# Mutating a minibinder against a bacterial Rrf2 family transcriptional regulator

Target: MRLTYKGDYALKILLDLALKYKPGATQQELVQIKDISKRQDIPFKYLGQIILTLKGAGYIYSKRGHDGGIFLAKHPGKITLGEIVRLTDGPTSPITCVSNTGPSKCDYSKKCPFKGVWEKVRDSVNEIVDNVTIEDMAIKCKANTKNILDYSI

Starting binder: DLLREAVREALFEYYEEVKEEYEGRGDAQAGLDYFLENFDEFADEMVEFAEEQIENYEDLSEEELEDKLDDMYDIMYYYIQKIIEEYEEQQ

In silico complex, binder last:
């Protein structure tokens, strides 16, 4: 698994939006990109790339104009960490020959004595990241905000 | 360059929309003027960004490019706001 700045910033953007998300509301609170950039300390170039990626994948919507902004396109409880990391950074497997989502390029894979080890690493990673949602992180974020000693990390 | 011209057209159109946001306030005129006076430099930066984001842009028609840039509205709008506000903060 490879978590780059793209994955890290994408998760932070989605968390920021999840904190504003109102389940069941007919209209979501719009969040301006400038405010996310400031709160999450994300440079424009990276923020722009990631917003376009998230829009193209259907995770956020936007409304035009000075009263506009962005908001989550789906409930944050439906968004796993693993799917976002795979969207931004590629397969969550340690090597391509055991990837569930990318092409396998290993001609050695049928005879590889290491393949079973990498499959276990893949399964262990996916068990964690595919069972944690953005909603779970928003709940934890709110709990940490109420505990002043935890904000320093 | 078809991408360059499309980006410049979109950026200027969105600048006019941002300008309307500040009309009647009076506290952003220097930033608005600064953006326009340096438009070529900001447009070039946005072209570089668009080249990185739009896959195979050289193969796209003018209409297809316009659609792609329409999807980038929020980013371009924020980019203009950022430049204006940063300039105003330094005044």
């Amino acid at each position: 698994m490879r978590l780059t700045y793209k994955g890290d910033y994408a998760l932070k953007i989605l968390l920021d939006l999840a904190l504003k998300y109102k389940p069941g509301a007919t209209q979501q609170e719009l969040v301006q990109i400038k405010d996310i950039s400031k709160r999450q300390d994300i440079p424009f170039k990276y923020l722009g790339q990631i917003i376009l990626t998230l829009k193209g994948a259907g995770y956020i919507y936007s409304k035009r104009g000075h009263d506009g902004g962005i908001f989550l396109a789906k409930h944050p409880g439906k968004i796993t960490l693993g799917e976002i990391v795979r969207l931004t950074d590629g397969p969550t497997s340690p090597i391509t020959c055991v990837s569930n989502t990318g092409p396998s390029k290993c001609d050695y894979s049928k005879k590889c004595p290491f393949k079973g080890v990498w499959e276990k690493v893949r399964d262990s990673v996916n068990e964690i990241v595919d069972n944690v949602t953005i909603e779970d992180m928003a709940i934890k974020c709110k709990a940490n905000t109420k505990n002043i000693l935890d904000y320093s990390i | 360059d078809l991408l360059r011209e499309a980006v410049r057209e979109a950026l200027f159109e969105y600048y006019e929309e941002v300008k309307e946001e500040y009309e009647g306030r009076g506290d952003a005129q220097a930033g608005l003027d600064y953006f326009l006076e340096n438009f070529d430099e900001f447009a070039d930066e946005m072209v570089e960004f668009a080249e990185e984001q739009i896959e195979n842009y050289e193969d796209l028609s003018e209409e297809e490019l316009e659609d792609k840039l329409d999807d980038m509205y929020d980013i371009m709008y924020y980019y203009i706001q950022k430049i204006i506000e940063e300039y105003e903060e330094q005044q």

All structures and binding changes here were computed, not measured in the laboratory.

## 1. M76->I

The starting binder was the first reference. Its M76, in helix 3, made no steady target contact. The predicted interface for M76->I was about as good as the reference's, and the mutation was set aside. I76 likewise stayed clear of the target.

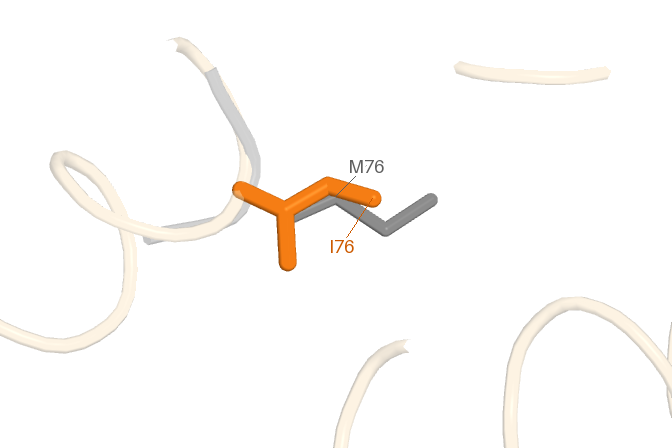
M76->I, with the old side chain gray and the new orange; target residues, blue in these close-ups, are too distant to appear. Each close-up shows one of several predicted models, with close polar atoms joined by dashes; the text counts only contacts that most of the models share.

## 2. D74->F

Binder D74, in helix 3, formed a salt bridge with target K55 and a hydrogen bond with target S62. Predicted binding by D74->F trailed that of the reference, which was retained. F74 packed against target I33, S62, K63, R64 and G69, but binder D71 and I75 each lost a contact. Added packing apparently could not replace the carboxylate's polar bonds.

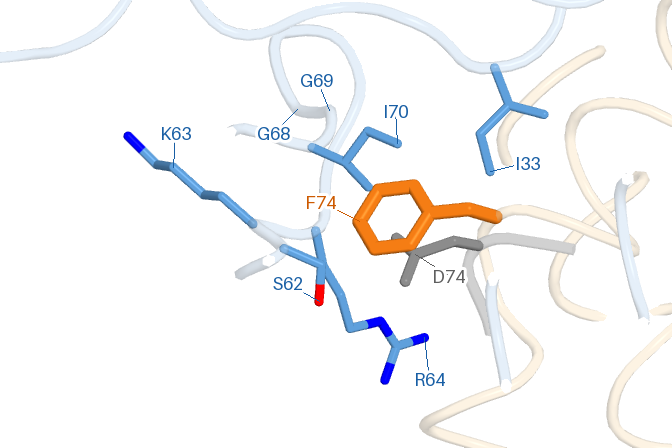
D74->F with target I33, S62, K63, R64 and G69.

## 3. E23->A

Binder E23 lay in a loop, without a steady target partner. The E23->A mutant roughly kept its predicted affinity, so the reference stood. A23 had no partner either, suggesting that this charge mattered little.

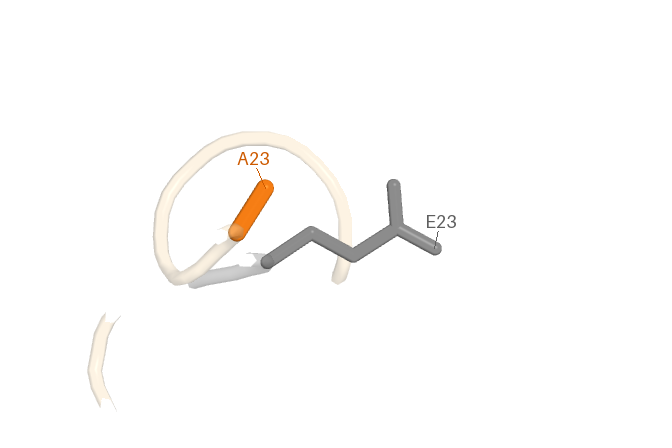
E23->A, with no target residue near enough to draw.

## 4. E21->K, M46->V, Y77->F, Q81->A

Binder E21 (helix 1) rested on target H66, and M46 (helix 2) on target F44. In helix 3, Y77 grazed target G65 and H66, and Q81 grazed target K34. The mutant's predicted interface was far worse than the reference's, and it was discarded. No reliable binding arrangement emerged. A lysine near target K34 may have been repelled, but that mutation was not tested alone.

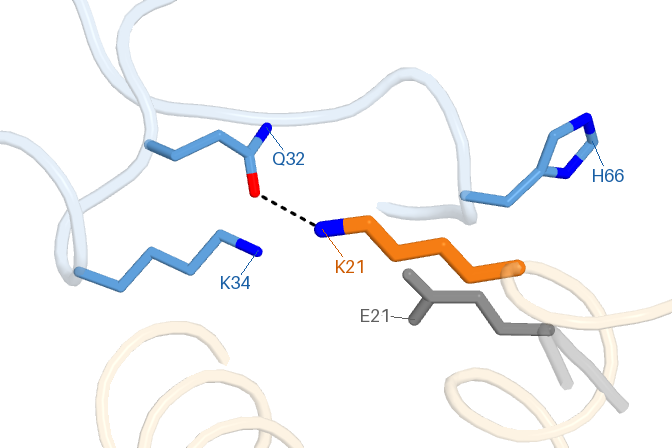
E21->K with target Q32, K34 and H66.

## 5. Y14->E, V47->A, E88->P

Binder Y14, in helix 1, only brushed target R64; V47 (helix 2) and E88 (helix 3) had no steady target contacts. Predicted binding by this mutant surpassed that of the reference, and all three mutations were carried forward.

E14 formed a salt bridge with target R64, while A47 and P88 remained unengaged. Binder E21 gained a salt bridge to target K34, and binder Y73 traded its hydrogen bond to target G65 for bonds to S62. Better charge pairing plausibly helped, although the mutations' contributions could not be separated.

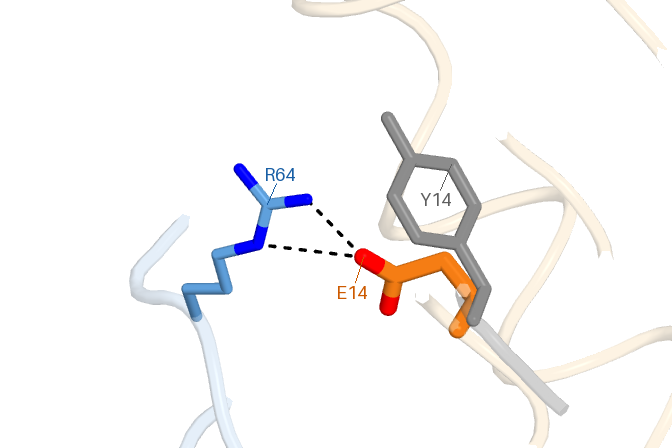
Y14->E with target R64.

## 6. E21->W, Y78->R, Q81->M

Binder E21 paired with target K34 and touched H66, and binder Q81 leaned on the same lysine. Binder Y78, in helix 3, packed against target I33, K34, S37, F44 and L47 and hydrogen-bonded to S37. The mutant lost much of its predicted affinity and was dropped. It could not be placed with confidence. Possible causes included the missing salt bridge and an arginine facing a partly hydrophobic patch with a positive charge beside it.

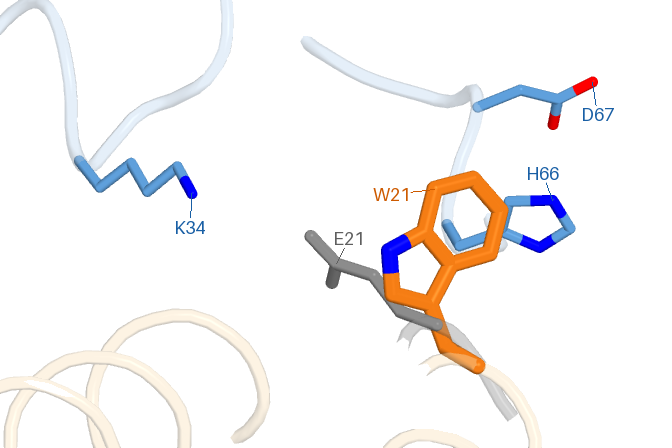
E21->W laid onto the reference's pose, with target K34, H66 and D67.

## 7. Y22->W, D70->W, Y73->L, Y78->F

Binder Y22, in helix 1, skimmed target K34. In helix 3, D70 paired with target R64, Y73 hydrogen-bonded and packed along target S62 to R64, and Y78 held its patch around target S37. The predicted interface fell far below that of the reference, which stayed.

The binder shifted. W22 met target H66, W70 had no steady partner, L73 scarcely reached target R64, and F78 kept target I33 and F44 but lost S37. Removing a carboxylate and several hydroxyls together probably weakened the polar anchoring.

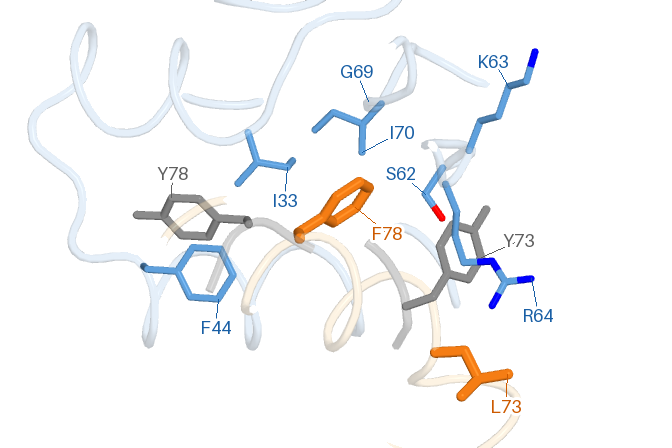
Y78->F and Y73->L with target I33, F44, S62, K63 and R64.

## 8. I75->Y

Binder I75, in helix 3, nestled among target F44, G48, I51 and L52. Predicted binding by I75->Y trailed far behind the reference, and the mutation was rejected. No dependable pose was found. Glycine leaves a shallow hollow on a helix, and this one probably suited isoleucine but not a longer, polar-tipped ring.

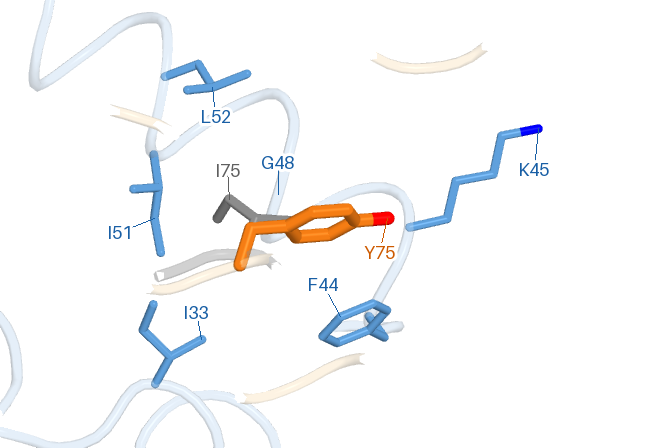
I75->Y with target F44, G48, I51 and L52.

## 9. G26->E

Binder G26, in helix 2, had no steady target contact. The G26->E mutant lost predicted affinity and was not kept. E26 found no partner, while binder E21 and Q81 both let go of target K34. Replacing a flexible glycine may have altered the backbone, though the contacts did not establish a cause.

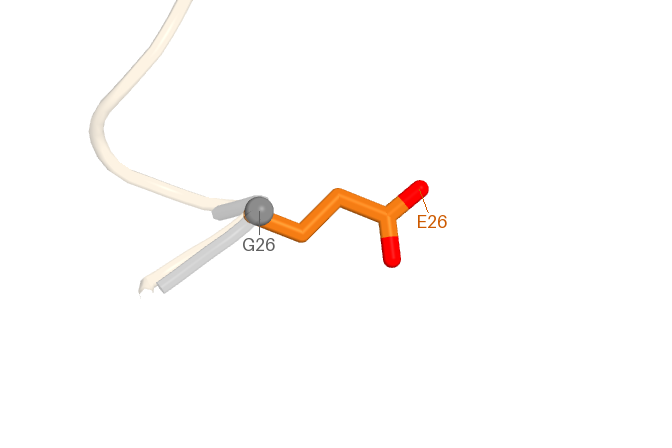
G26->E, with no target residue close enough to show.

## 10. I75->T, Q81->T, E85->D

Along binder helix 3, I75 filled the hollow at target G48, Q81 touched target K34, and E85 formed salt bridges with target K34 and K38. The predicted interface was far poorer, leaving the reference unchanged. The mutant's placement was uncertain. Threonine may have been too small and polar for the hollow, or aspartate too short to reach both lysines.

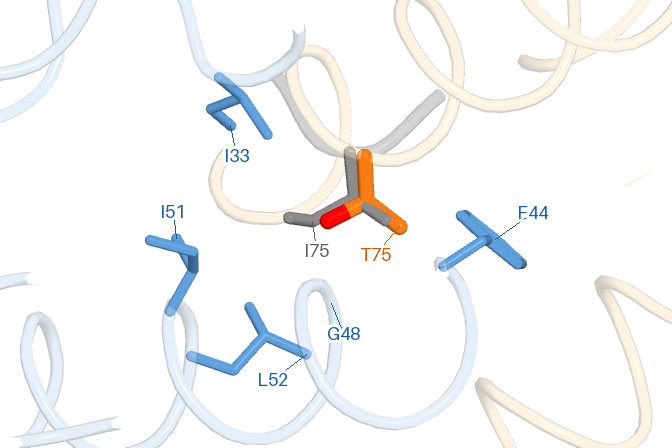
I75->T with target I33, F44, G48, I51 and L52.

## 11. M46->L, D70->E, D71->I

Binder M46 lightly touched target F44, and D70 paired with target R64. Binder D71, in helix 3, held target K55 through a salt bridge and a backbone hydrogen bond. Predicted binding fell well short of the reference's, and none of the mutations was kept. No trustworthy pose resulted. Losing the charge opposite target K55 was one plausible cause.

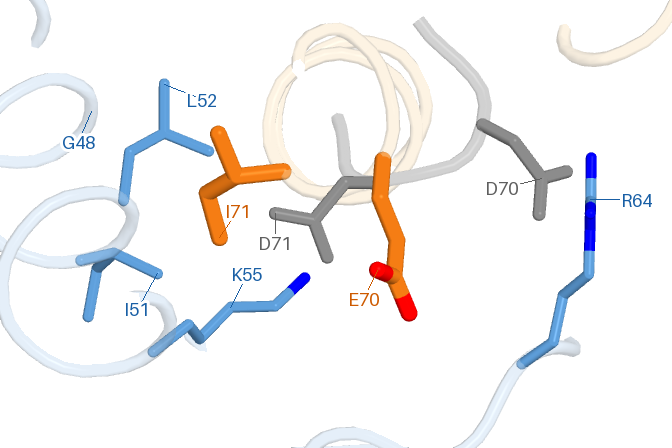
D71->I and D70->E laid onto the reference's pose, with target L52, K55 and R64.

## 12. E14->Q, D71->W, Q81->S

Binder E14 and D71 formed salt bridges with target R64 and K55, respectively, and binder Q81 lay against target K34. The mutant suffered a large loss of predicted affinity and was abandoned. It could not be positioned reliably, perhaps because two acids facing basic residues were removed at once.

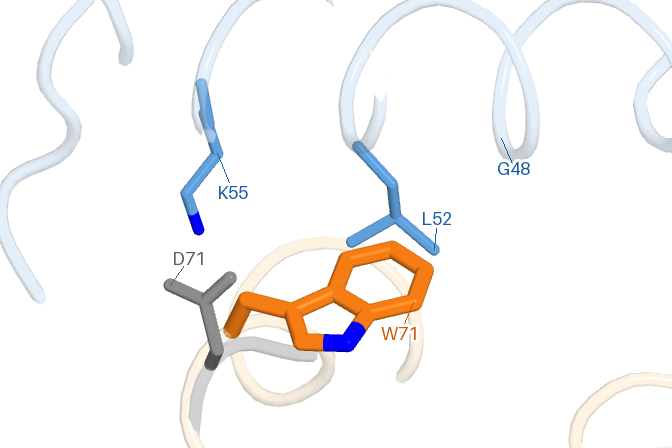
D71->W laid onto the reference's pose, with target G48, L52 and K55.

## 13. D1->S, F12->M, E23->A, M76->I

None of these binder positions, D1 at the N terminus, F12 in helix 1, E23 or M76, steadily touched the target. The predicted interface was better than the reference's, and all four mutations were adopted.

The new residues also made no steady contacts, but binder F49 gained packing on target F44, and binder Y73 rearranged against target S62 and K63. Since E23->A and M76->I had each been neutral in the starting binder, the gain probably involved the other mutations or the combination.

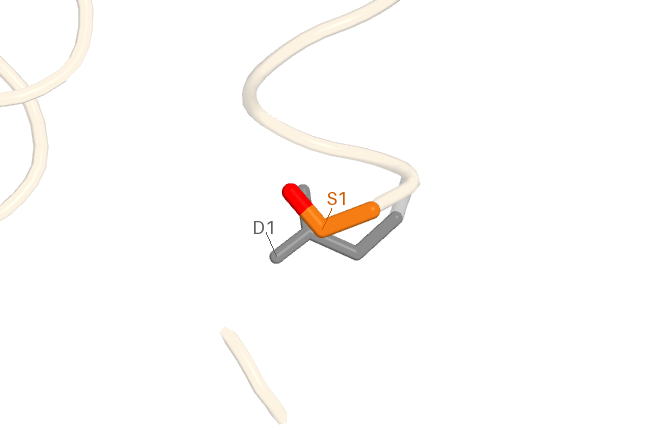
D1->S, with no target residue within drawing range.

## 14. L69->V

Binder L69, in helix 3, had no steady target partner. Predicted binding by L69->V exceeded that of the reference, and the mutant replaced it. V69 gained no partner, so the contacts left the improvement unexplained.

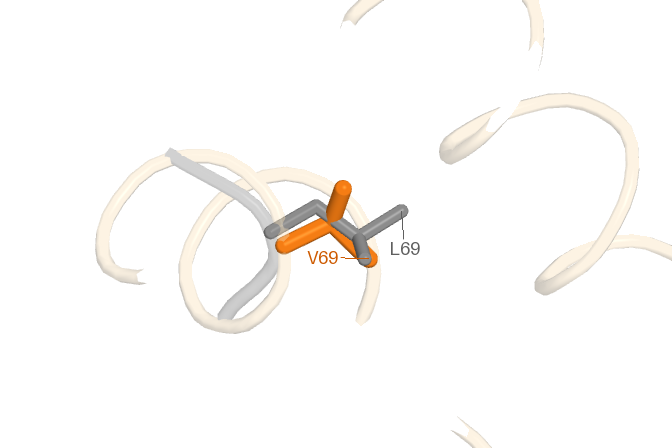
L69->V, with no target residue near enough to appear.

## 15. M46->L, Q53->L, D74->T, Y78->F

In binder helix 2, M46 grazed target F44 and Q53 packed on target Q49 and L52. Binder D74 bonded to target K55 and S62, and Y78 to target S37. The mutant lost a great deal of predicted affinity, and the reference was retained.

L53 preserved its packing, but L46 lost contact and T74 made only glancing ones. F78 kept most of its neighbors without the hydrogen bond. The lost polar bonds at 74 and 78 were likely contributors, in line with mutants 2 and 7.

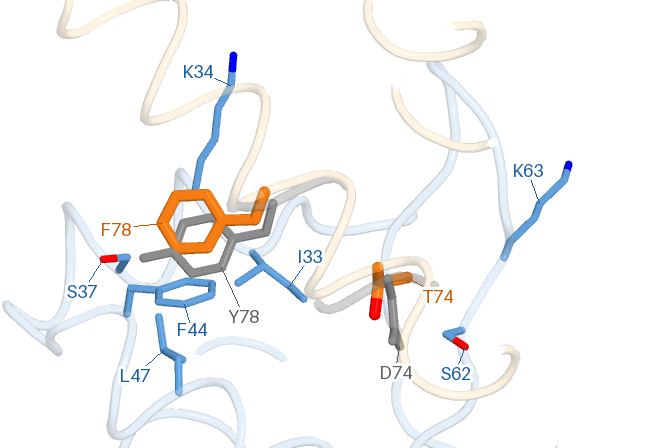
Y78->F and D74->T with target I33, K34, S37, F44 and S62.

## What the predictions favored

Mutant 14 was the best design, with predicted binding far better than the starting binder's. It carried D1->S, F12->M, Y14->E, E23->A, V47->A, L69->V, M76->I and E88->P.

Final binder: SLLREAVREALMEEYEEVKEEYAGRGDAQAGLDYFLENFDEFADEMAEFAEEQIENYEDLSEEELEDKVDDMYDIIYYYIQKIIEEYPEQQ

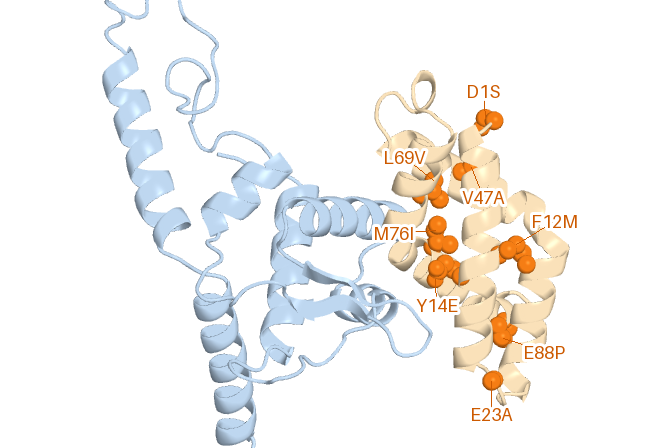
The final complex, with the target pale blue, the binder pale orange and the mutated side chains as orange spheres.

The predictions favored a hydrophobic center, carried mainly by binder helix 3. Binder I75 supplied a medium aliphatic side chain against target F44, G48, I51 and L52, supported by F49, M72 and Y79 of the binder. Tyrosines at binder 73 and 78 combined packing with hydrogen bonds to target S62 and S37.

Around this center, the favored design set acids against the target's basic residues: E14 and D70 at R64, D71 and D74 at K55, E21 and E85 at K34, and E52 at K45.

The clearest changes to avoid, each tested alone, were tyrosine at binder 75, phenylalanine at 74 and glutamate at 26. Removing the other acids or the hydroxyls at 73 and 78 was disfavored only in combinations. Positions without target contacts also deserved attention, since mutating them could move predicted binding either way.